How do you hold on to a patch of protein where greasy and polar groups sit side by side? The site we are looking at, on a toxin from Pasteurellaceae, puts a phenylalanine and a methionine next to an aspartate and a threonine. A binder has to cover the nonpolar surface while giving partners to the polar groups it takes out of water.

Here is the target, which may be one domain of the toxin: MYKLSAQALRDQEKLFRYSISQFGVQQTESYFADLKHILNLLADFPTMGTSAEYIRGGLRMHTHQSHTIYYRIKADHIFIVRILHNQMNHKRYI

And here is the starting nanobody: EVQLVESGGRLVRTGGSLRLSCAASGDTFSIHIMGWFRQAPGKEREVVAEIRLSGGSTWHADFVKGRFTISRDNAKNTVYLQMNSLKPEDTAVYYCAAFDKGSESDTFDHWGQGTQVTVSS

The predicted pose of the binder on its target:
């Protein structure tokens, strides 16, 4: 089980709108299906990502295609903190 | 208390196969996920594969996909790593690890002492 922060929800909305404008509906739907699959995989195996301790204590990350998913491990779920494009300065936006 | 003991590491030739074992003992009902990690000299420890003890689903890192398989003996508290088509770059100390139910840890909660795998050319 995963839960999205308010900021991660906004990250997804921004990504969706951008992806529609650049790649169209069909490719966007495919990308978001893959993203949902990866989020569920991270929830099933919370430790498969790598440490992002250099940004904040306890933070983990996993890069999928053009985006990096930042999350924390909780007792019965993972908490998705941000989903940021790889070109961004992630330290500034976390 | 949970204890993990790896075995099976040895010298093998390139292209060879090897099976590692990890026996878990103690309060094993607390364990949710078990996994294999490896660390080569001068490199960071990296995850190789994981298995959920309830339901038996598995995950493998891309660098071992198709060559290594994590599995579990349902009758024993033992997980295995079957390693096929071994390469010199697979040379490392292999660690067994366990992640507890309800853990909020950034990494696995319990670790074995490691078993050395050496792949010669």
């Amino acid at each position: 089980m995963y839960k999205l922060s308010a900021q991660a929800l906004r990250d997804q909305e921004k990504l969706f709108r951008y992806s529609i404008s650049q790649f169209g509906v069909q490719q966007t739907e495919s990308y978001f299906a893959d993203l949902k699959h990866i989020l569920n995989l991270l929830a099933d195996f919370p430790t498969m990502g790598t440490s992002a301790e250099y940004i904040r204590g306890g933070l983990r990350m996993h890069t999928h295609q053009s985006h990096t998913i930042y999350y924390r491990i909780k007792a019965d779920h993972i908490f998705i903190v941000r989903i940021l494009h790889n070109q961004m300065n992630h330290k500034r936006y976390i | 208390e949970v204890q993990l003991v790896e075995s099976g590491g040895r010298l093998v030739r390139t292209g060879g196969s090897l099976r590692l074992s990890c026996a878990a003992s103690g309060d094993t009902f607390s364990i949710h996920i078990m996994g294999w990690f490896r660390q080569a000299p001068g490199k960071e420890r990296e995850v190789v594969a994981e298995i959920r003890l309830s339901g038996g689903s598995t995950w493998h890192a891309d660098f071992v996909k198709g060559r290594f398989t994590i599995s579990r003996d349902n009758a024993k508290n033992t997980v295995y790593l079957q390693m096929n088509s071994l390469k010199p770059e697979d040379t490392a100390v292999y660690y067994c690890a366990a992640f507890d139910k309800g853990s909020e840890s950034d990494t696995f909660d319990h670790w074995g002492q490691g078993t050395q795998v050496t792949v010669s050319s």

Residues are numbered sequentially along each chain, without an antibody scheme. Every structure and binding effect I describe was computed and would need testing in the lab. Each round edited the best design so far, which I will call the working design.

## Round 1

We began in CDR2 with E50->A/I51->L/T58->R. The binder's E50 lay against target F45 and hydrogen-bonded to target T47, while the other two only grazed F45. The variant ranked worse than the start, and its position on the target was uncertain. Alanine cannot make that hydrogen bond, a plausible cost, although three edits shared the result.

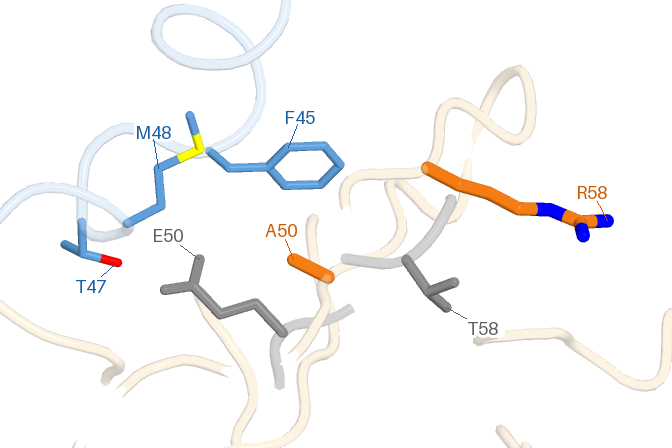
E50->A/T58->R near target F45, T47 and M48, with old side chains gray, new ones orange and target residues blue. Only one of the repeated predictions is pictured each time, with dashes for its possible hydrogen bonds; the text goes by what most predictions agree on, which may be fewer bonds.

## Round 2

Next came R52->H/S57->T/T58->V. The binder's R52 rested on target D44 and F45 and hydrogen-bonded to the D44 backbone; S57 and T58 brushed F45. This came out behind in the prediction. No reliable pose emerged, but histidine may have been too short to stand in for arginine.

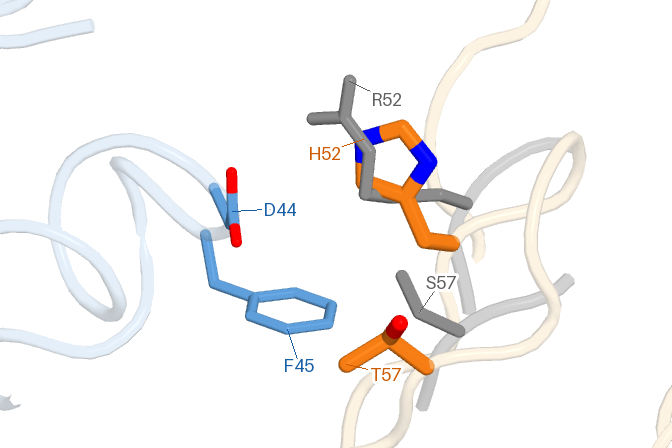
R52->H/S57->T beside target D44 and F45.

## Round 3

In CDR3, the edits were F99->W/G102->Y/S105->T. The binder's F99 sat against target T47 and I73, with G102 just reaching target A75 and S105 just reaching I73. The set was predicted to destabilize the complex. The new contacts were uncertain, though three larger side chains could have crowded the loop.

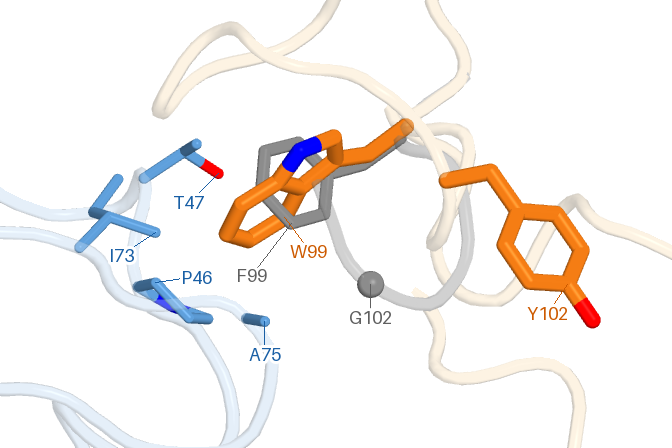
F99->W/G102->Y overlaid on the earlier pose, with target P46, T47, I73 and A75.

## Round 4

E50->W/F99->S/S103->M replaced two binder residues that met target T47, along with a serine skimming target I73, K74 and A75. It ranked worse and could not be placed with confidence. Losing both the glutamate's hydrogen bond and the phenyl ring probably left T47 poorly matched.

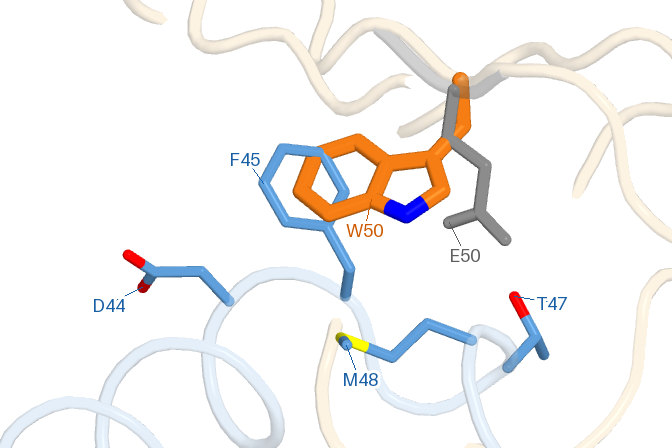
E50->W on the earlier pose, among target D44, F45, T47 and M48.

## Round 5

Then came T58->S/D106->G. The binder's T58 grazed target F45. Its D106 lay against target G58 and made a backbone hydrogen bond to target R60, but also sat near the like charge of target E53.

The pair came out ahead in the prediction and became the working design. S58 still grazed F45, and G106 lightly touched target T47, R60 and I73. Binder I33 now met F45, while binder E104 shifted its packing from target A75 to I73. Relief of charge repulsion is a likely reason, perhaps helped by glycine's flexibility, but neither edit was tested alone.

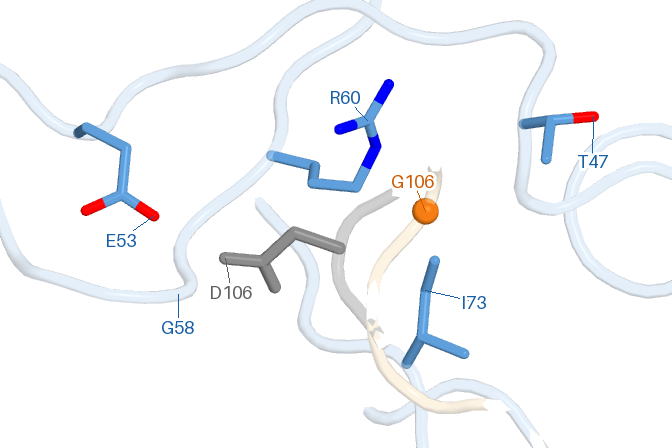
D106->G with target T47, E53, G58, R60 and I73.

## Round 6

A single edit, S58->M, lengthened the binder's new serine at the fringe of target F45. The result ranked worse. Methionine made no more than the same glancing contact, so it may have added nonpolar surface without burying it.

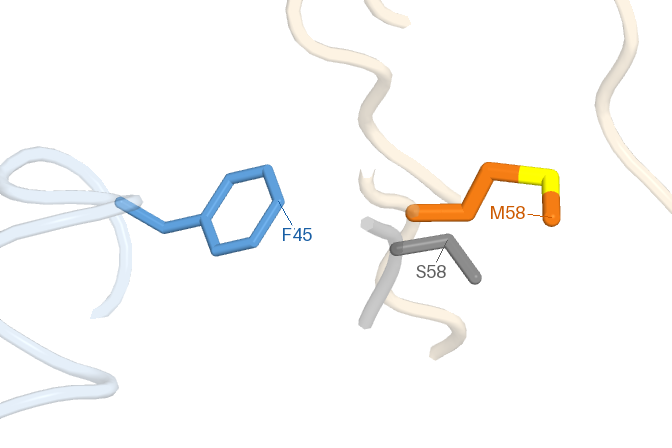
S58->M near target F45.

## Round 7

S58->I put a branched side chain in place of that same serine beside target F45. It came out behind in the prediction. Isoleucine hardly reached F45, although binder S57 now settled against the ring. The contacts do not explain the loss; perhaps this stretch of CDR2 suited a small polar residue.

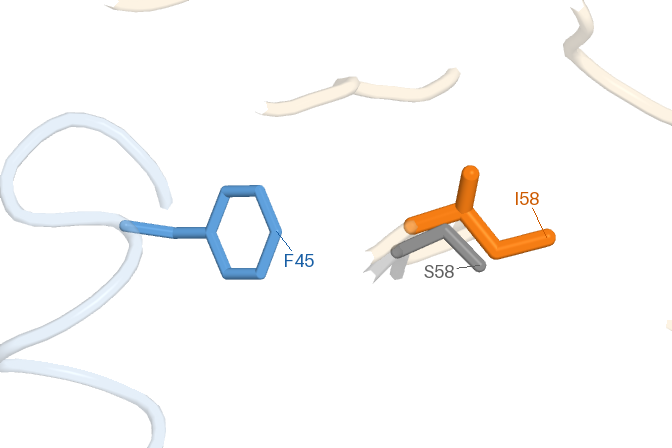
S58->I near target F45.

## Round 8

E50->R/R52->Y/W59->F changed three binder residues surrounding target F45, which also met target T47, D44 and M48, respectively. The variant ranked far worse, with no dependable pose. Reversing the charge at position 50 and removing it at 52 could have undone the hydrogen bonds on both sides of the ring.

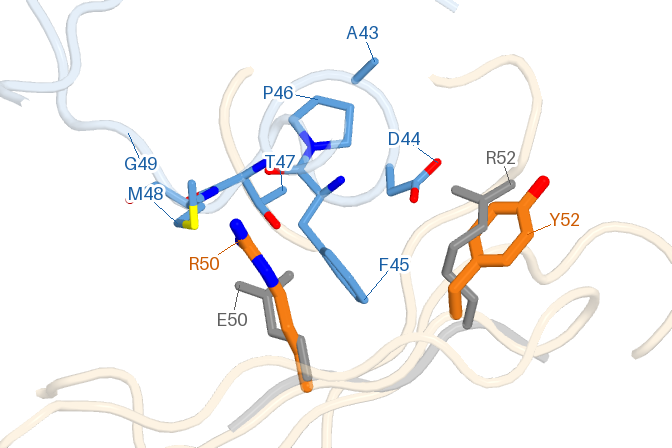
E50->R/R52->Y on the earlier pose, with target A43, D44, F45, P46, T47, M48 and G49.

## Round 9

With S58->T/G102->D/F108->Y, the binder changed at two light contacts, on target F45 and A75, and at F108, which pressed against target T47. This was predicted to destabilize the complex greatly. The geometry was left unclear. A tyrosine hydroxyl may have fitted poorly, or the loop may have needed its glycine.

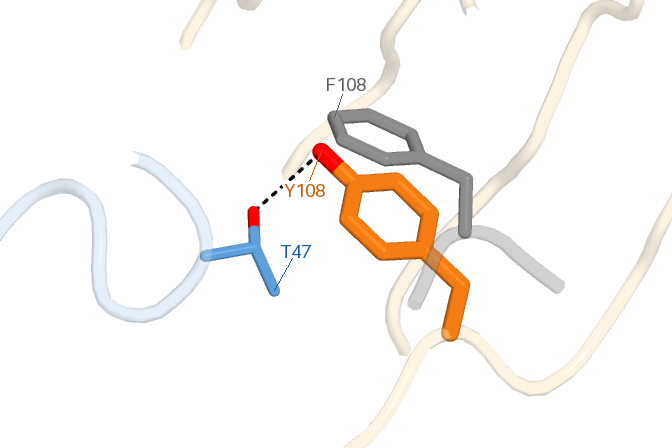
F108->Y beside target T47.

## Round 10

Now consider E50->D, which kept the charge and removed one methylene from the binder residue that lay on target F45 and hydrogen-bonded to T47. It came out far behind in the prediction, and no convincing pose remained. Because this edit stood alone, it tells us that negative charge was not enough. The carboxylate probably needed glutamate's full length to reach T47.

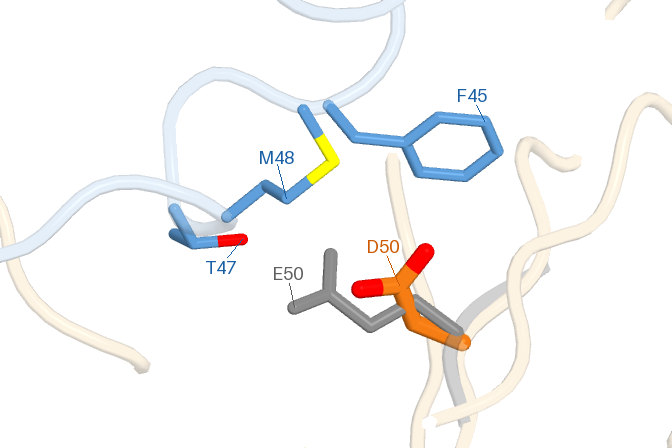
E50->D overlaid on the earlier pose, with target F45, T47 and M48.

## Round 11

The next set was S58->I/W59->F/F108->S. The binder's S58 brushed target F45, W59 covered F45 and M48, and F108 leaned on target T47. The variant ranked worse.

I58 stayed peripheral and F59 met target L41, F45 and M48, but S108 had no lasting contact. Binder V47 and E50 gained packing on target M48 and T47, respectively, while binder E104 lost its hold on target I73 and the A75 backbone. A loosened CDR3 may have contributed, though S58->I had already ranked worse alone.

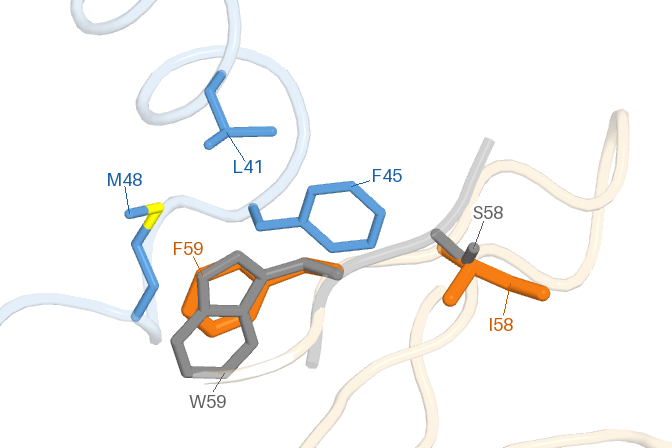
S58->I/W59->F with target L41, F45 and M48.

## Round 12

I33->W/E50->Y/S57->R enlarged three binder side chains. I33 and E50 flanked target F45, E50 also bonded to target T47, and S57 skimmed target D44 and F45. The prediction put this variant far behind, without a trustworthy placement. Crowding around F45 and loss of the carboxylate are both reasonable suspects.

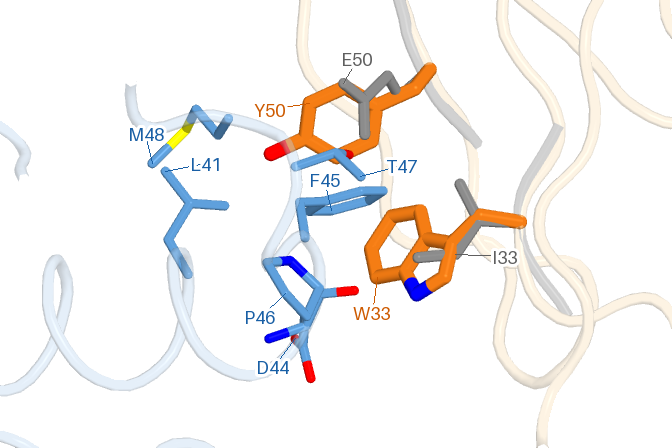
I33->W/E50->Y on the earlier pose, with target L41, D44, F45, P46, T47 and M48.

## Round 13

E50->F/R52->Y/E104->Y exchanged three charged binder residues for aromatics. In order, they had hydrogen-bonded to target T47, the D44 backbone and the A75 backbone. The combination ranked far worse. Its contacts could not be assigned reliably, but rings presumably could not reproduce those directional bonds.

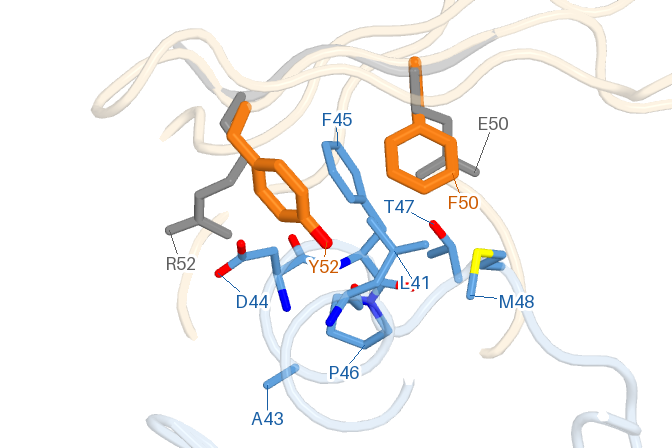
E50->F/R52->Y on the earlier pose, with target L41, A43, D44, F45, P46, T47 and M48.

## Round 14

In E50->M/W59->D, the binder's polar partner for target T47 became nonpolar, and its cover for target F45 and M48 became charged. The pair was predicted to destabilize the complex severely, and gave no clear pose. Each position had probably received the opposite of the chemistry its surroundings favored.

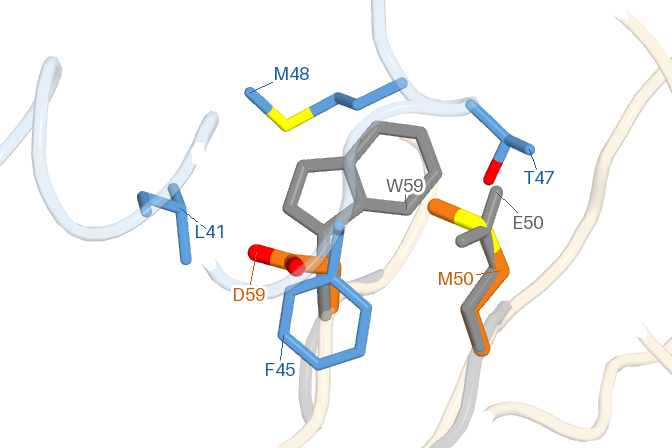
E50->M/W59->D on the earlier pose, with target L41, F45, T47 and M48.

## Round 15

Back in CDR3, S103->L/F108->Y altered a serine at the edge of target I73 and K74 and the ring lying on target T47. This ranked far worse, with an uncertain binding geometry. Both variants carrying Y108 had now fallen a long way, which suggests the hydroxyl was unwelcome, although it never appeared alone.

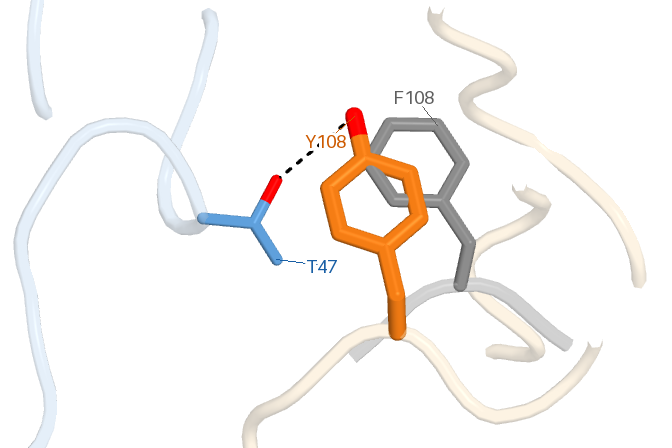
F108->Y next to target T47.

## Round 16

H32->K changed a CDR1 residue that had no consistent contact with the target. It was predicted to stabilize the complex, and K32 joined the working design. The lysine made no consistent contact either, so the interface offers no direct explanation for the gain.

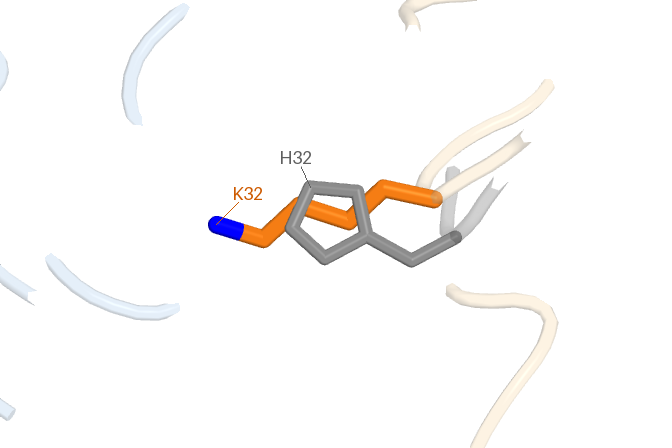
H32->K, with no target residue close enough to draw.

## Round 17

R52->M/W59->M/T107->Q followed. The binder's R52 lay on target D44 and F45 and bonded to the D44 backbone, W59 covered target F45 and M48, and T107 grazed target R60. The variant came out far behind in the prediction.

Both methionines kept their packing partners, Q107 brushed target T47, and binder F99 gained contact with target P46. However, the hydrogen bond to D44 disappeared, as did a backbone bond that binder G106 was by then making to R60. Touching the same residues apparently could not make up for lost polar bonds and a broad aromatic face.

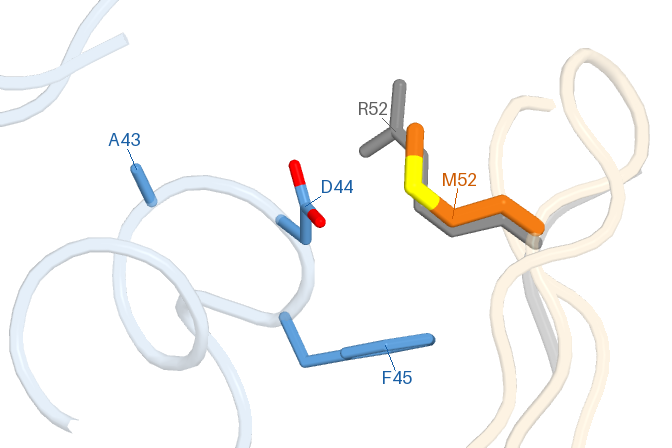
R52->M with target A43, D44 and F45.

## Round 18

I33->H/F99->Y/S103->T involved the binder's I33, against target F45, its F99, against target T47, and its S103, just touching target I73. It ranked better, and all three edits entered the working design.

H33 kept the F45 contact and added a hydrogen bond to T47, while Y99 and T103 kept their predecessors' contacts. Elsewhere in the binder, K32 hydrogen-bonded to the backbone of target A43, R52 formed a salt bridge with target D44, and S57 hydrogen-bonded to D44. A richer polar network around preserved packing probably helped, though no single edit can take the credit.

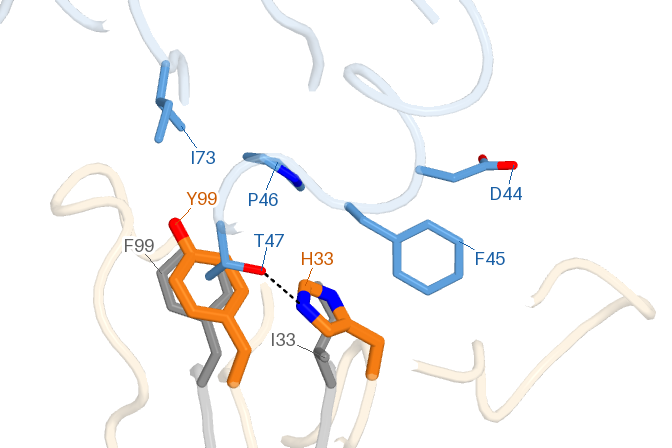
I33->H/F99->Y with target D44, F45, P46, T47 and I73.

## Round 19

W59->Y/Y99->N changed the binder's rings lying over target F45 and M48 and against target T47. The pair was predicted to destabilize the complex sharply. No pose could be trusted, but two smaller, more polar side chains likely covered too little of the patch.

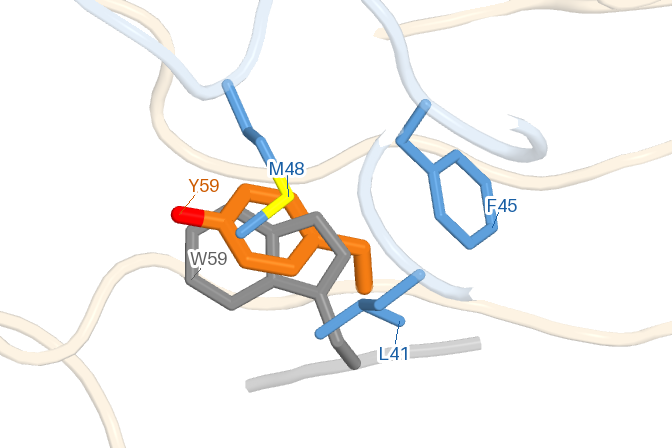
W59->Y with target L41, F45 and M48.

## What this target wants

The best design was the one from round 18, carrying H32->K/I33->H/T58->S/F99->Y/S103->T/D106->G. It ranked far better than the start, with moderate confidence in its predicted interface.

Here is its sequence: EVQLVESGGRLVRTGGSLRLSCAASGDTFSIKHMGWFRQAPGKEREVVAEIRLSGGSSWHADFVKGRFTISRDNAKNTVYLQMNSLKPEDTAVYYCAAYDKGTESGTFDHWGQGTQVTVSS

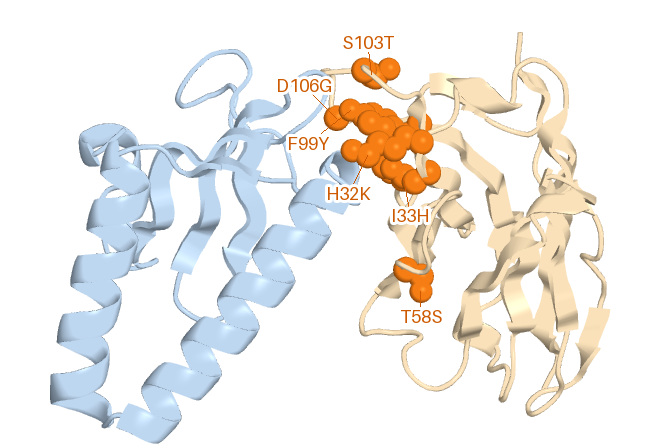
The whole final complex, with the target pale blue, the binder pale orange and side chains that differ from the start as orange spheres.

The predictions favor a binder that surrounds target F45 and supplies hydrogen bonds to target T47. Binder E50 and H33 each did both jobs. Every variant that replaced E50 fell behind, even the lone change to aspartate, so reach seems to matter there. Beside them, the favored design met target D44 with an arginine at 52 and a serine at 57, and the backbone of target A43 with a lysine at 32.

For packing, the predictions favor aromatics on the binder: tryptophan at 59 over target F45 and M48, and tyrosine at 99 and phenylalanine at 108 against target T47. A glutamate at 104 extended the interface to target I73, K74 and the A75 backbone. Most of these preferences rest on grouped edits, so they are less certain than the one at position 50.

They also favor small residues at binder positions 58 and 106. What they suggest avoiding is an acid near target E53, a bulky hydrophobic side chain at binder position 58, and any trade of the hydrogen bonds around target F45 for bulk alone.